# Shaping an antibody interface against an Mth938-like domain

The starting design is an antibody Fv set against a helix-and-loop surface of an Mth938-like domain-containing protein.

Target: MAGGGRPPRVEAYGFGEIVIDGRRYTSDVIIRPDGVLADWWRKEGHKLHLEDLDKALEAEPEVLVIGTGYSGLMKVPEEVQEALRERGLEVVVESTRRAWRTYNQLVDKGRRVVAAFHLTC

Starting design: VH: QVQLVQSGAEVRKPGASTKVSCKASGYTASTRAMHWVRQAPGQGLEWMGIIYLKTASPTYAQKLQGRVTMTRDTSTSTVYMELSSLRSEDTAVYYCARQPRMNPPSGRGLAYWGQGTLVTVSS VL: QSVLTQPSSVSGTPGQRVTISCSGSSSDIGYRRINWYQQLPGTAPKLLIYGNNERASGVPDRFSGSKSGTSASLAISGLQSEDEADYYCAAYSVLRMSVVFGGGTKLTVL

Computed backbone of the complex, before any changes:
């Protein structure tokens, strides 16, 4: 499915690093159809708050894929997930080891996907 | 089949309030939200707000913030829109509207509309 | 604050193809999905198109929608006298949890 420019594609992920369209990132990232935002900062490092996602929501996604870290240790409270669903989003919460593959699969199916990936623990 | 049936027409004085009801019938378990939209005589559609029925969590159009309250009664499958401090420019047909049971991810279309409630604010 | 702009009126003759435009700033329309509504005189609006280009149930295939950049369009082919109505575009924002309607277009069938 064609859009204005191709969505970014994740090529590889390991602890603390991710390769997207041939570029290596070593900080947490937001992946949007229009590009990658590096240095994704959160109010609490291991707990997601809804306000941490403003840059993701600006891209008006159909699906938000949240990667909770290599070991899945970032908490995504149920209240945050429900608030996202109330906005009309599909929400996927997985460890980043699984989430990056889920992101690629949804992009390949033509979905408008935004990803928010914690890269370390 | 889903039907949205609204309360009857009202005439109010400036400064008063109006409370319009919208009762859903048919398969209501699938809807999570109800929108309200109004249309002044000879004018276009104006979105007023949305209420999520599960959480009773409303979001209102900025223009109407402070004057509009949306509530629900899950036992009767009814939502309410109350508009206070009425002015003559609030004269309009008020509609409730909602999305289909299974909303496609690519859109938030309002497939079901109530019949409309005329609220007249006479000076 | 943001407004979707539609022409106030368009006209055509039976059998013609007409289009109704809907435009806004990149912040108003941008990536948002555009829906289209038909409103016949004295009736509630009826959903025609959702998600930019998907026809609602029961809508004939002579109605179609498209979107490119900051512009969306409703096309009606094989124009019929019963198509005389007001038409509205609308955009939904997940960030704002809100709907913005265009100003509406009156279609006259001559």
């Amino acid at each position: 499915m064609a859009g204005g420019g191709r969505p970014p594609r994740v090529e590889a992920y390991g602890f603390g690093e991710i390769v997207i369209d041939g570029r290596r990132y070593t900080s947490d990232v937001i992946i949007r159809p229009d590009g990658v935002l590096a240095d994704w900062w959160r109010k609490e490092g291991h707990k997601l708050h809804l306000e941490d996602l403003d840059k993701a929501l600006e891209a008006e996604p159909e699906v938000l894929v949240i990667g909770t870290g290599y070991s899945g240790l970032m908490k995504v409270p149920e209240e945050v997930q429900e608030a996202l669903r109330e906005r009309g989003l599909e929400v996927v919460v997985e460890s980043t080891r699984r989430a990056w593959r889920t992101y690629n699969q949804l992009v390949d199916k033509g979905r408008r996907v935004v990803a928010a990936f914690h890269l370390t623990c | 089949q889903v039907q949205l049936v609204q309360s009857g027409a009202e005439v109010r004085k400036p400064g008063a309030s109006t409370k319009v009801s919208c009762k859903a019938s048919g398969y209501t378990a699938s809807t999570r939200a109800m929108h309200w939209v109004r249309q002044a005589p000879g004018q276009g559609l104006e979105w007023m707000g949305i209420i999520y029925l599960k959480t009773a969590s409303p979001t209102y159009a900025q223009k109407l913030q402070g004057r509009v309250t949306m509530t629900r009664d899950t036992s009767t499958s009814t939502v309410y829109m109350e508009l206070s401090s009425l002015r003559s420019e609030d004269t309009a047909v008020y509609y409730c509207a909602r999305q289909p049971r299974m909303n496609p991810p690519s859109g938030r279309g309002l497939a079901y509309w109530g019949q409309g409630t005329l609220v007249t604010v006479s000076s | 604050q943001s407004v979707l702009t539609q022409p106030s009126s368009v006209s055509g003759t039976p059998g013609q193809r007409v289009t109704i435009s809907c435009s806004g700033s990149s912040s108003d329309i941008g990536y948002r999905r555009i829906n289209w509504y038909q409103q016949l005189p004295g009736t509630a609006p009826k959903l025609l198109i959702y998600g930019n280009n998907e026809r609602a149930s029961g809508v004939p295939d002579r109605f179609s929608g498209s979107k490119s950049g900051t512009s969306a369009s409703l096309a009606i082919s094989g124009l019929q006298s019963e198509d005389e109505a007001d038409y509205y575009c609308a955009a939904y924002s997940v960030l704002r949890m809100s709907v913005v309607f265009g100003g509406g277009t009156k279609l006259t069938v001559l």

Numbering is sequential along each chain. Binder residues are marked VH or VL; unmarked residues belong to the target. All structures and binding effects described here are computed, not measured.

CDR-L3 supplies much of the interface. VL V94 packs against E60 and L89, and its backbone hydrogen-bonds to E60 and R87. VL Y92, VL L95 and VL M97 also engage R87. In CDR-L1, VL Y31 rests on A59 and R112, while VL R32 forms a salt bridge with E60. VH Y52 contacts E86.

Each variant is built on the incumbent, the best design so far, and its substitutions are kept only if predicted binding improves.

## Variant 1

The pair VL Y31->K and VL V94->Q is predicted to underperform the incumbent. The lysine gives up packing on A59 and R112 and sits near the target's like-charged R32. The glutamine keeps the backbone hydrogen bonds and adds one to P61, but leaves hydrophobic L89. Charge repulsion and lost nonpolar contact may both contribute.

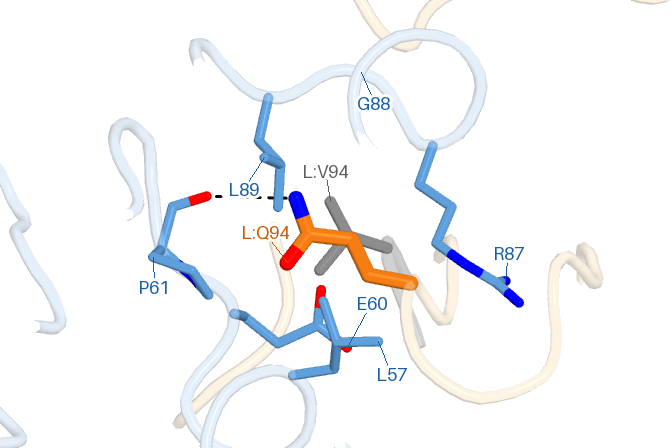
VL V94->Q near E60, P61, R87 and L89, with the old side chain gray, the new one orange and target residues blue. Only one of the repeated predictions is pictured each time, with dashes for its possible hydrogen bonds; the description keeps to bonds found in a majority of the models.

## Variant 2

If VH P105->G and VL Y92->F are made, predicted binding is comparable. The glycine, in CDR-H3, brushes E62, where proline had no steady contact. Phenylalanine lacks the tyrosine hydroxyl and loses the hydrogen bond to the R87 backbone, which appears dispensable in this combination.

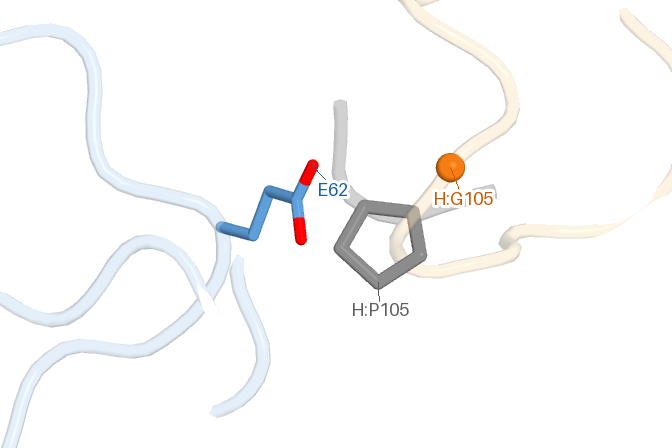
VH P105->G beside E62, with the old binder superposed on the new pose.

## Variant 3

Together, VH T55->S and VL Y31->F are predicted to be neutral for binding. The CDR-H2 serine hydrogen-bonds to E86, which threonine only grazed. Phenylalanine keeps the packing on A59 and R112 and extends it to D34 and E60, suggesting that the ring matters more than its hydroxyl.

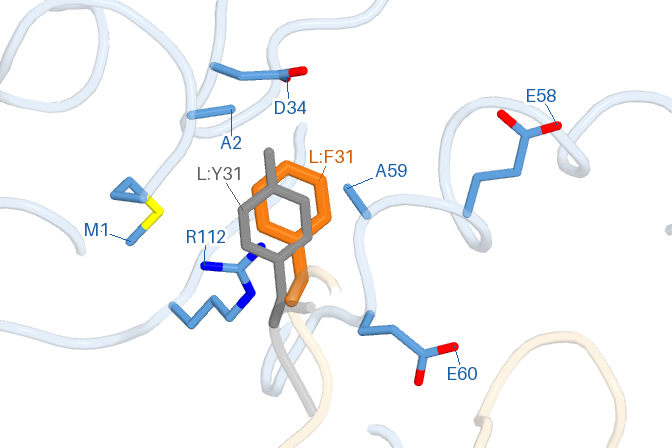
VL Y31->F among D34, A59, E60 and R112.

## Variant 4

The variant with VL R32->I and VL R96->W is expected to bind less tightly than the incumbent. Isoleucine still packs on E60 but cannot form the salt bridge, a plausible source of the decline. The tryptophan finds no steady contact in place of arginine's light touch on R87.

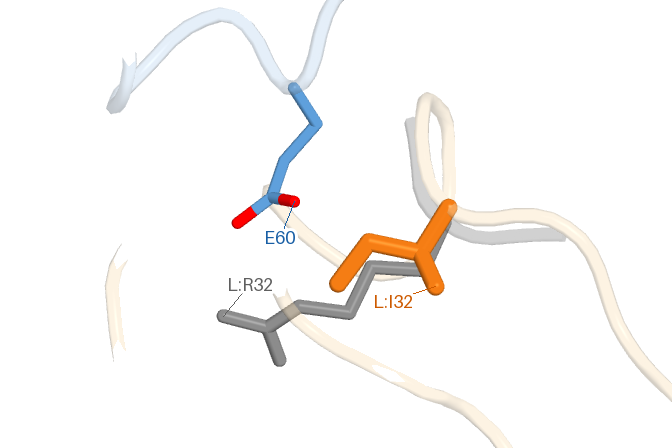
VL R32->I beside E60.

## Variant 5

The pair VL V94->L and VL R96->H is predicted to outperform the incumbent. Leucine preserves both backbone hydrogen bonds and packs on L57, E60, P61 and R87, where valine reached E60 and L89. The histidine has no steady contact, so better nonpolar filling by leucine is the likelier explanation, though it is not isolated. Both substitutions carry forward.

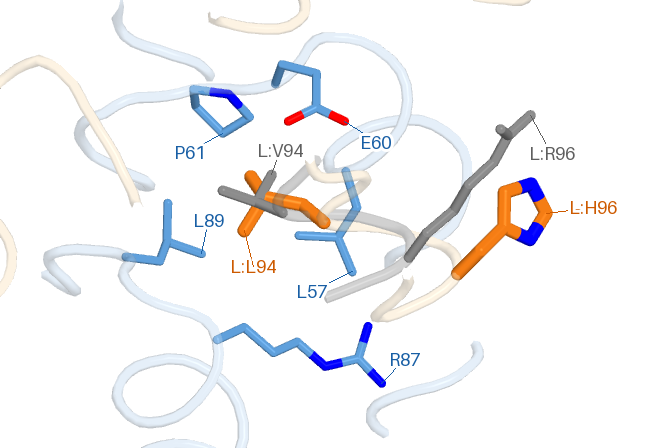
VL V94->L and VL R96->H with L57, E60, P61, R87 and L89.

## Variant 6

If VL Y31->F and VL L94->E are made, predicted binding is much poorer. No reliable pose emerges, so new contacts cannot be assigned. Phenylalanine was tolerated in variant 3, which casts suspicion on the glutamate: it would bring negative charge beside E60, into a site where leucine packed on L57 and P61.

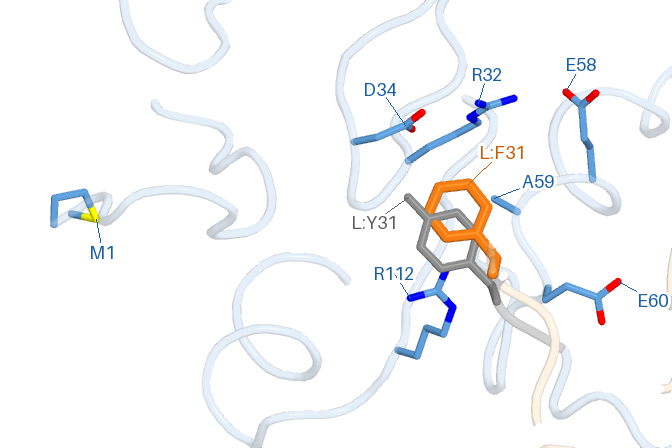
VL Y31->F with D34, A59, E60 and R112.

## Variant 7

Together, VL Y31->N and VL Y92->I are predicted to be unfavorable for binding. The small, polar asparagine trades packing on A59, E60 and R112 for E58 alone. Isoleucine loses the hydrogen bond to the R87 backbone and only skims E60. Removing either ring could be responsible.

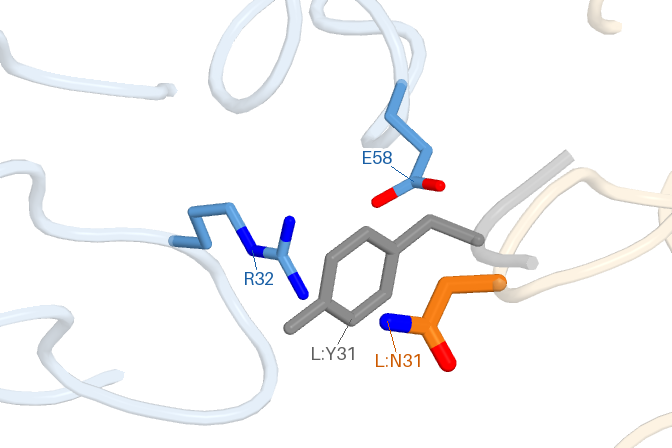
VL Y31->N near the target's R32 and E58, with the old binder superposed on the new pose.

## Variant 8

The variant with VH N103->D and VL Y31->L is expected to bind about as tightly as the incumbent. Neither residue at VH 103 has a steady contact. Leucine keeps A59, adds D34 and replaces packing on R112 with a backbone hydrogen bond. A sizeable nonpolar side chain seems sufficient at VL 31.

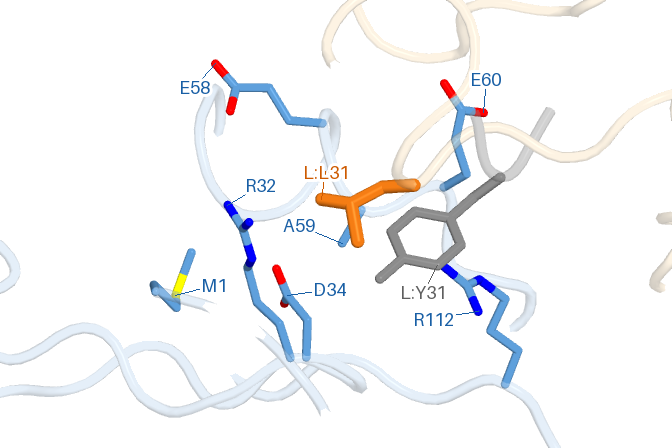
VL Y31->L among D34, A59, E60 and R112.

## Variant 9

The pair VH K54->Y and VH P105->K is predicted to match the incumbent. The CDR-H2 tyrosine retains the backbone hydrogen bond to E86 and adds packing there, without evident net benefit. The new lysine finds no steady partner, whereas proline brushed E62.

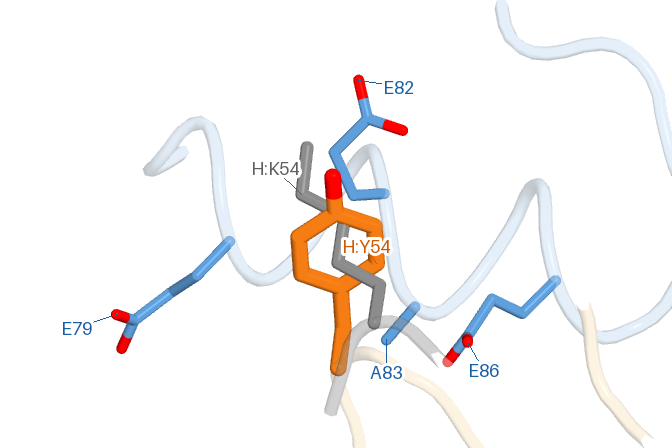
VH K54->Y near E82 and E86, with the old binder superposed on the new pose.

## Variant 10

If VH P105->G and VH R108->N are made, predicted binding is better. Asparagine hydrogen-bonds to the R87 backbone, replacing arginine's bonds to the backbones of P61 and G88. Glycine lightly touches E62 and G88, while VH P104 gains packing on L89 and E90, and VL Y92 on R87. A flexible glycine and a shorter side chain may together let CDR-H3 settle closer. Both carry forward.

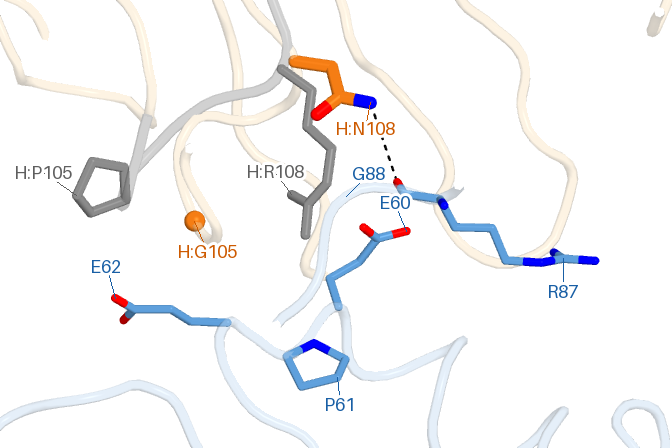
VH R108->N and VH P105->G with P61, E62, R87 and G88.

## Variant 11

Together, VH G105->P and VL L94->I are predicted to be unfavorable for binding. With proline restored, VH P104 loses L89. Isoleucine keeps the backbone hydrogen bonds and most of leucine's packing but misses G88. A stiffer loop or branching nearer the backbone could each spoil the fit.

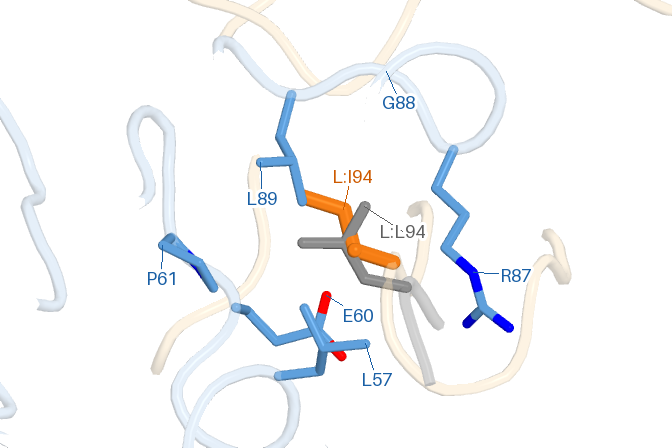
VL L94->I among E60, P61, R87, G88 and L89.

## Variant 12

The variant with VH N108->L and VL Y92->Q is expected to bind far less tightly than the incumbent. Both hydrogen bonds from these positions to the R87 backbone disappear, along with tyrosine's packing there. VH P104 also loses L89 and E90, and VL L94 loses L89. The two original residues may jointly steady this region.

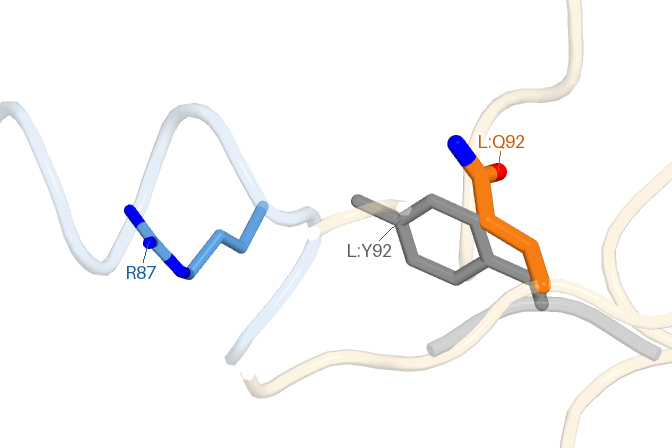
VL Y92->Q beside R87.

## Variant 13

The pair VL Y92->W and VL L94->F is predicted to underperform the incumbent by a wide margin. The complex cannot be modelled with confidence, so contacts offer no explanation. Both side chains grow, and they may crowd the surface around R87 that tyrosine and leucine fitted.

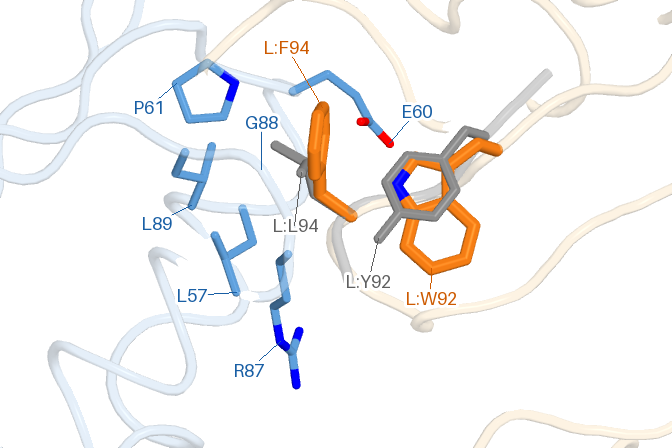
VL L94->F and VL Y92->W with L57, E60, P61, R87 and L89.

## Variant 14

If VH Y52->F and VL D28->K are made, predicted binding is better. Phenylalanine packs on E86 as tyrosine did, neither residue at VL 28 has a steady contact, and VL Y92 loses its packing on R87. The contacts do not explain the gain, although lysine might suit this acidic surface through longer-range attraction. Both substitutions carry forward.

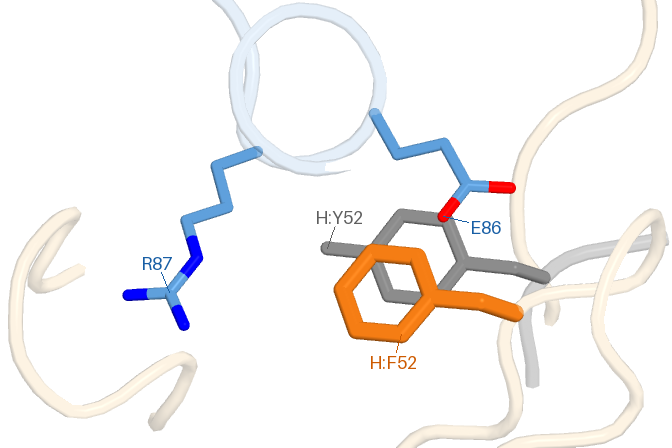
VH Y52->F beside E86 and R87.

## Variant 15

Together, VH T31->K and VH K54->Y are predicted to be unfavorable for binding. The new CDR-H1 lysine only grazes E86. In this incumbent, unlike the one behind variant 9, VH K54 forms a salt bridge with E82. Tyrosine exchanges it for packing on E82 and a backbone hydrogen bond to E86, while VH P104 loses E62 and L89.

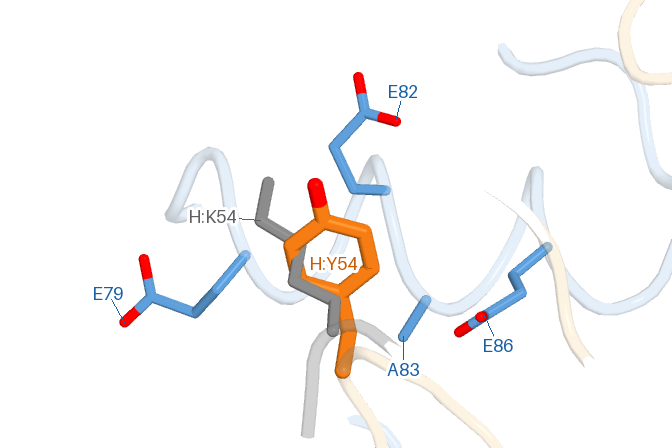
VH K54->Y near E82 and E86, with the old binder superposed on the new pose.

## Variant 16

The variant with VH K54->Y and VL G30->V is expected to bind less tightly than the incumbent. Tyrosine packs on E82 and E86 but again forfeits the salt bridge, a shared loss that suggests the charge pair matters. Valine, like glycine, has no steady contact, though neighboring VL Y31 loses A59 and R112.

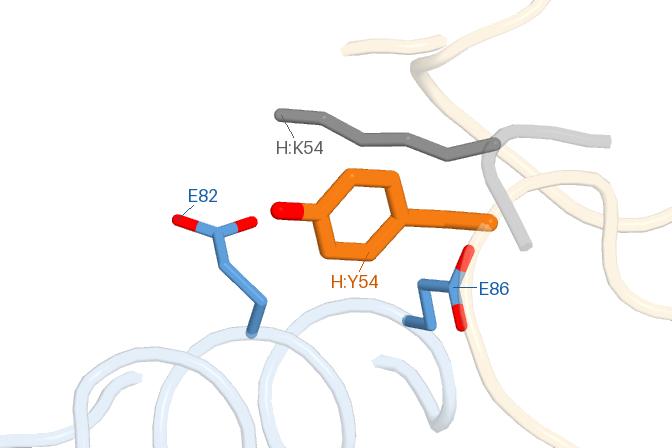
VH K54->Y beside E82 and E86.

## The resulting design

Variant 14 is the best overall, with a confidently modelled interface and much better predicted binding than the start. It carries VH Y52->F, VH P105->G, VH R108->N, VL D28->K, VL V94->L and VL R96->H.

Final design: VH: QVQLVQSGAEVRKPGASTKVSCKASGYTASTRAMHWVRQAPGQGLEWMGIIFLKTASPTYAQKLQGRVTMTRDTSTSTVYMELSSLRSEDTAVYYCARQPRMNPGSGNGLAYWGQGTLVTVSS VL: QSVLTQPSSVSGTPGQRVTISCSGSSSKIGYRRINWYQQLPGTAPKLLIYGNNERASGVPDRFSGSKSGTSASLAISGLQSEDEADYYCAAYSLLHMSVVFGGGTKLTVL

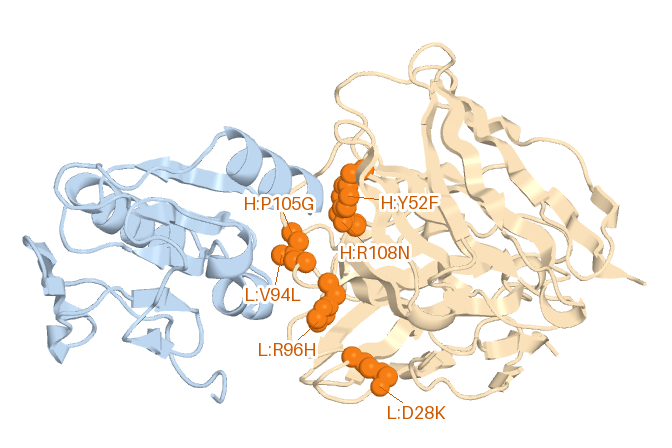
The final complex, with the target pale blue, the binder pale orange and side chains that differ from the start as orange spheres.

## What the target wants

The predictions favor leucine at VL 94, fitted among E60, P61, R87, G88 and L89, with its backbone bonded to E60 and R87. VL L95 and VL M97 extend this nonpolar contact. Tyrosine at VL 92 and asparagine at VH 108 supply hydrogen bonds to the R87 backbone, and glycine at VH 105 may help VH P104 reach L89 and E90.

Around this core, they favor an aromatic residue or leucine at VL 31, arginine at VL 32 beside E60, phenylalanine at VH 52 against E86, and lysine at VH 54 opposite E82.

They argue against polar, charged or bulkier residues at VL 94, lysine or asparagine at VL 31, and nonaromatic or larger residues at VL 92. Because every substitution is tested with a partner, these preferences remain inferences.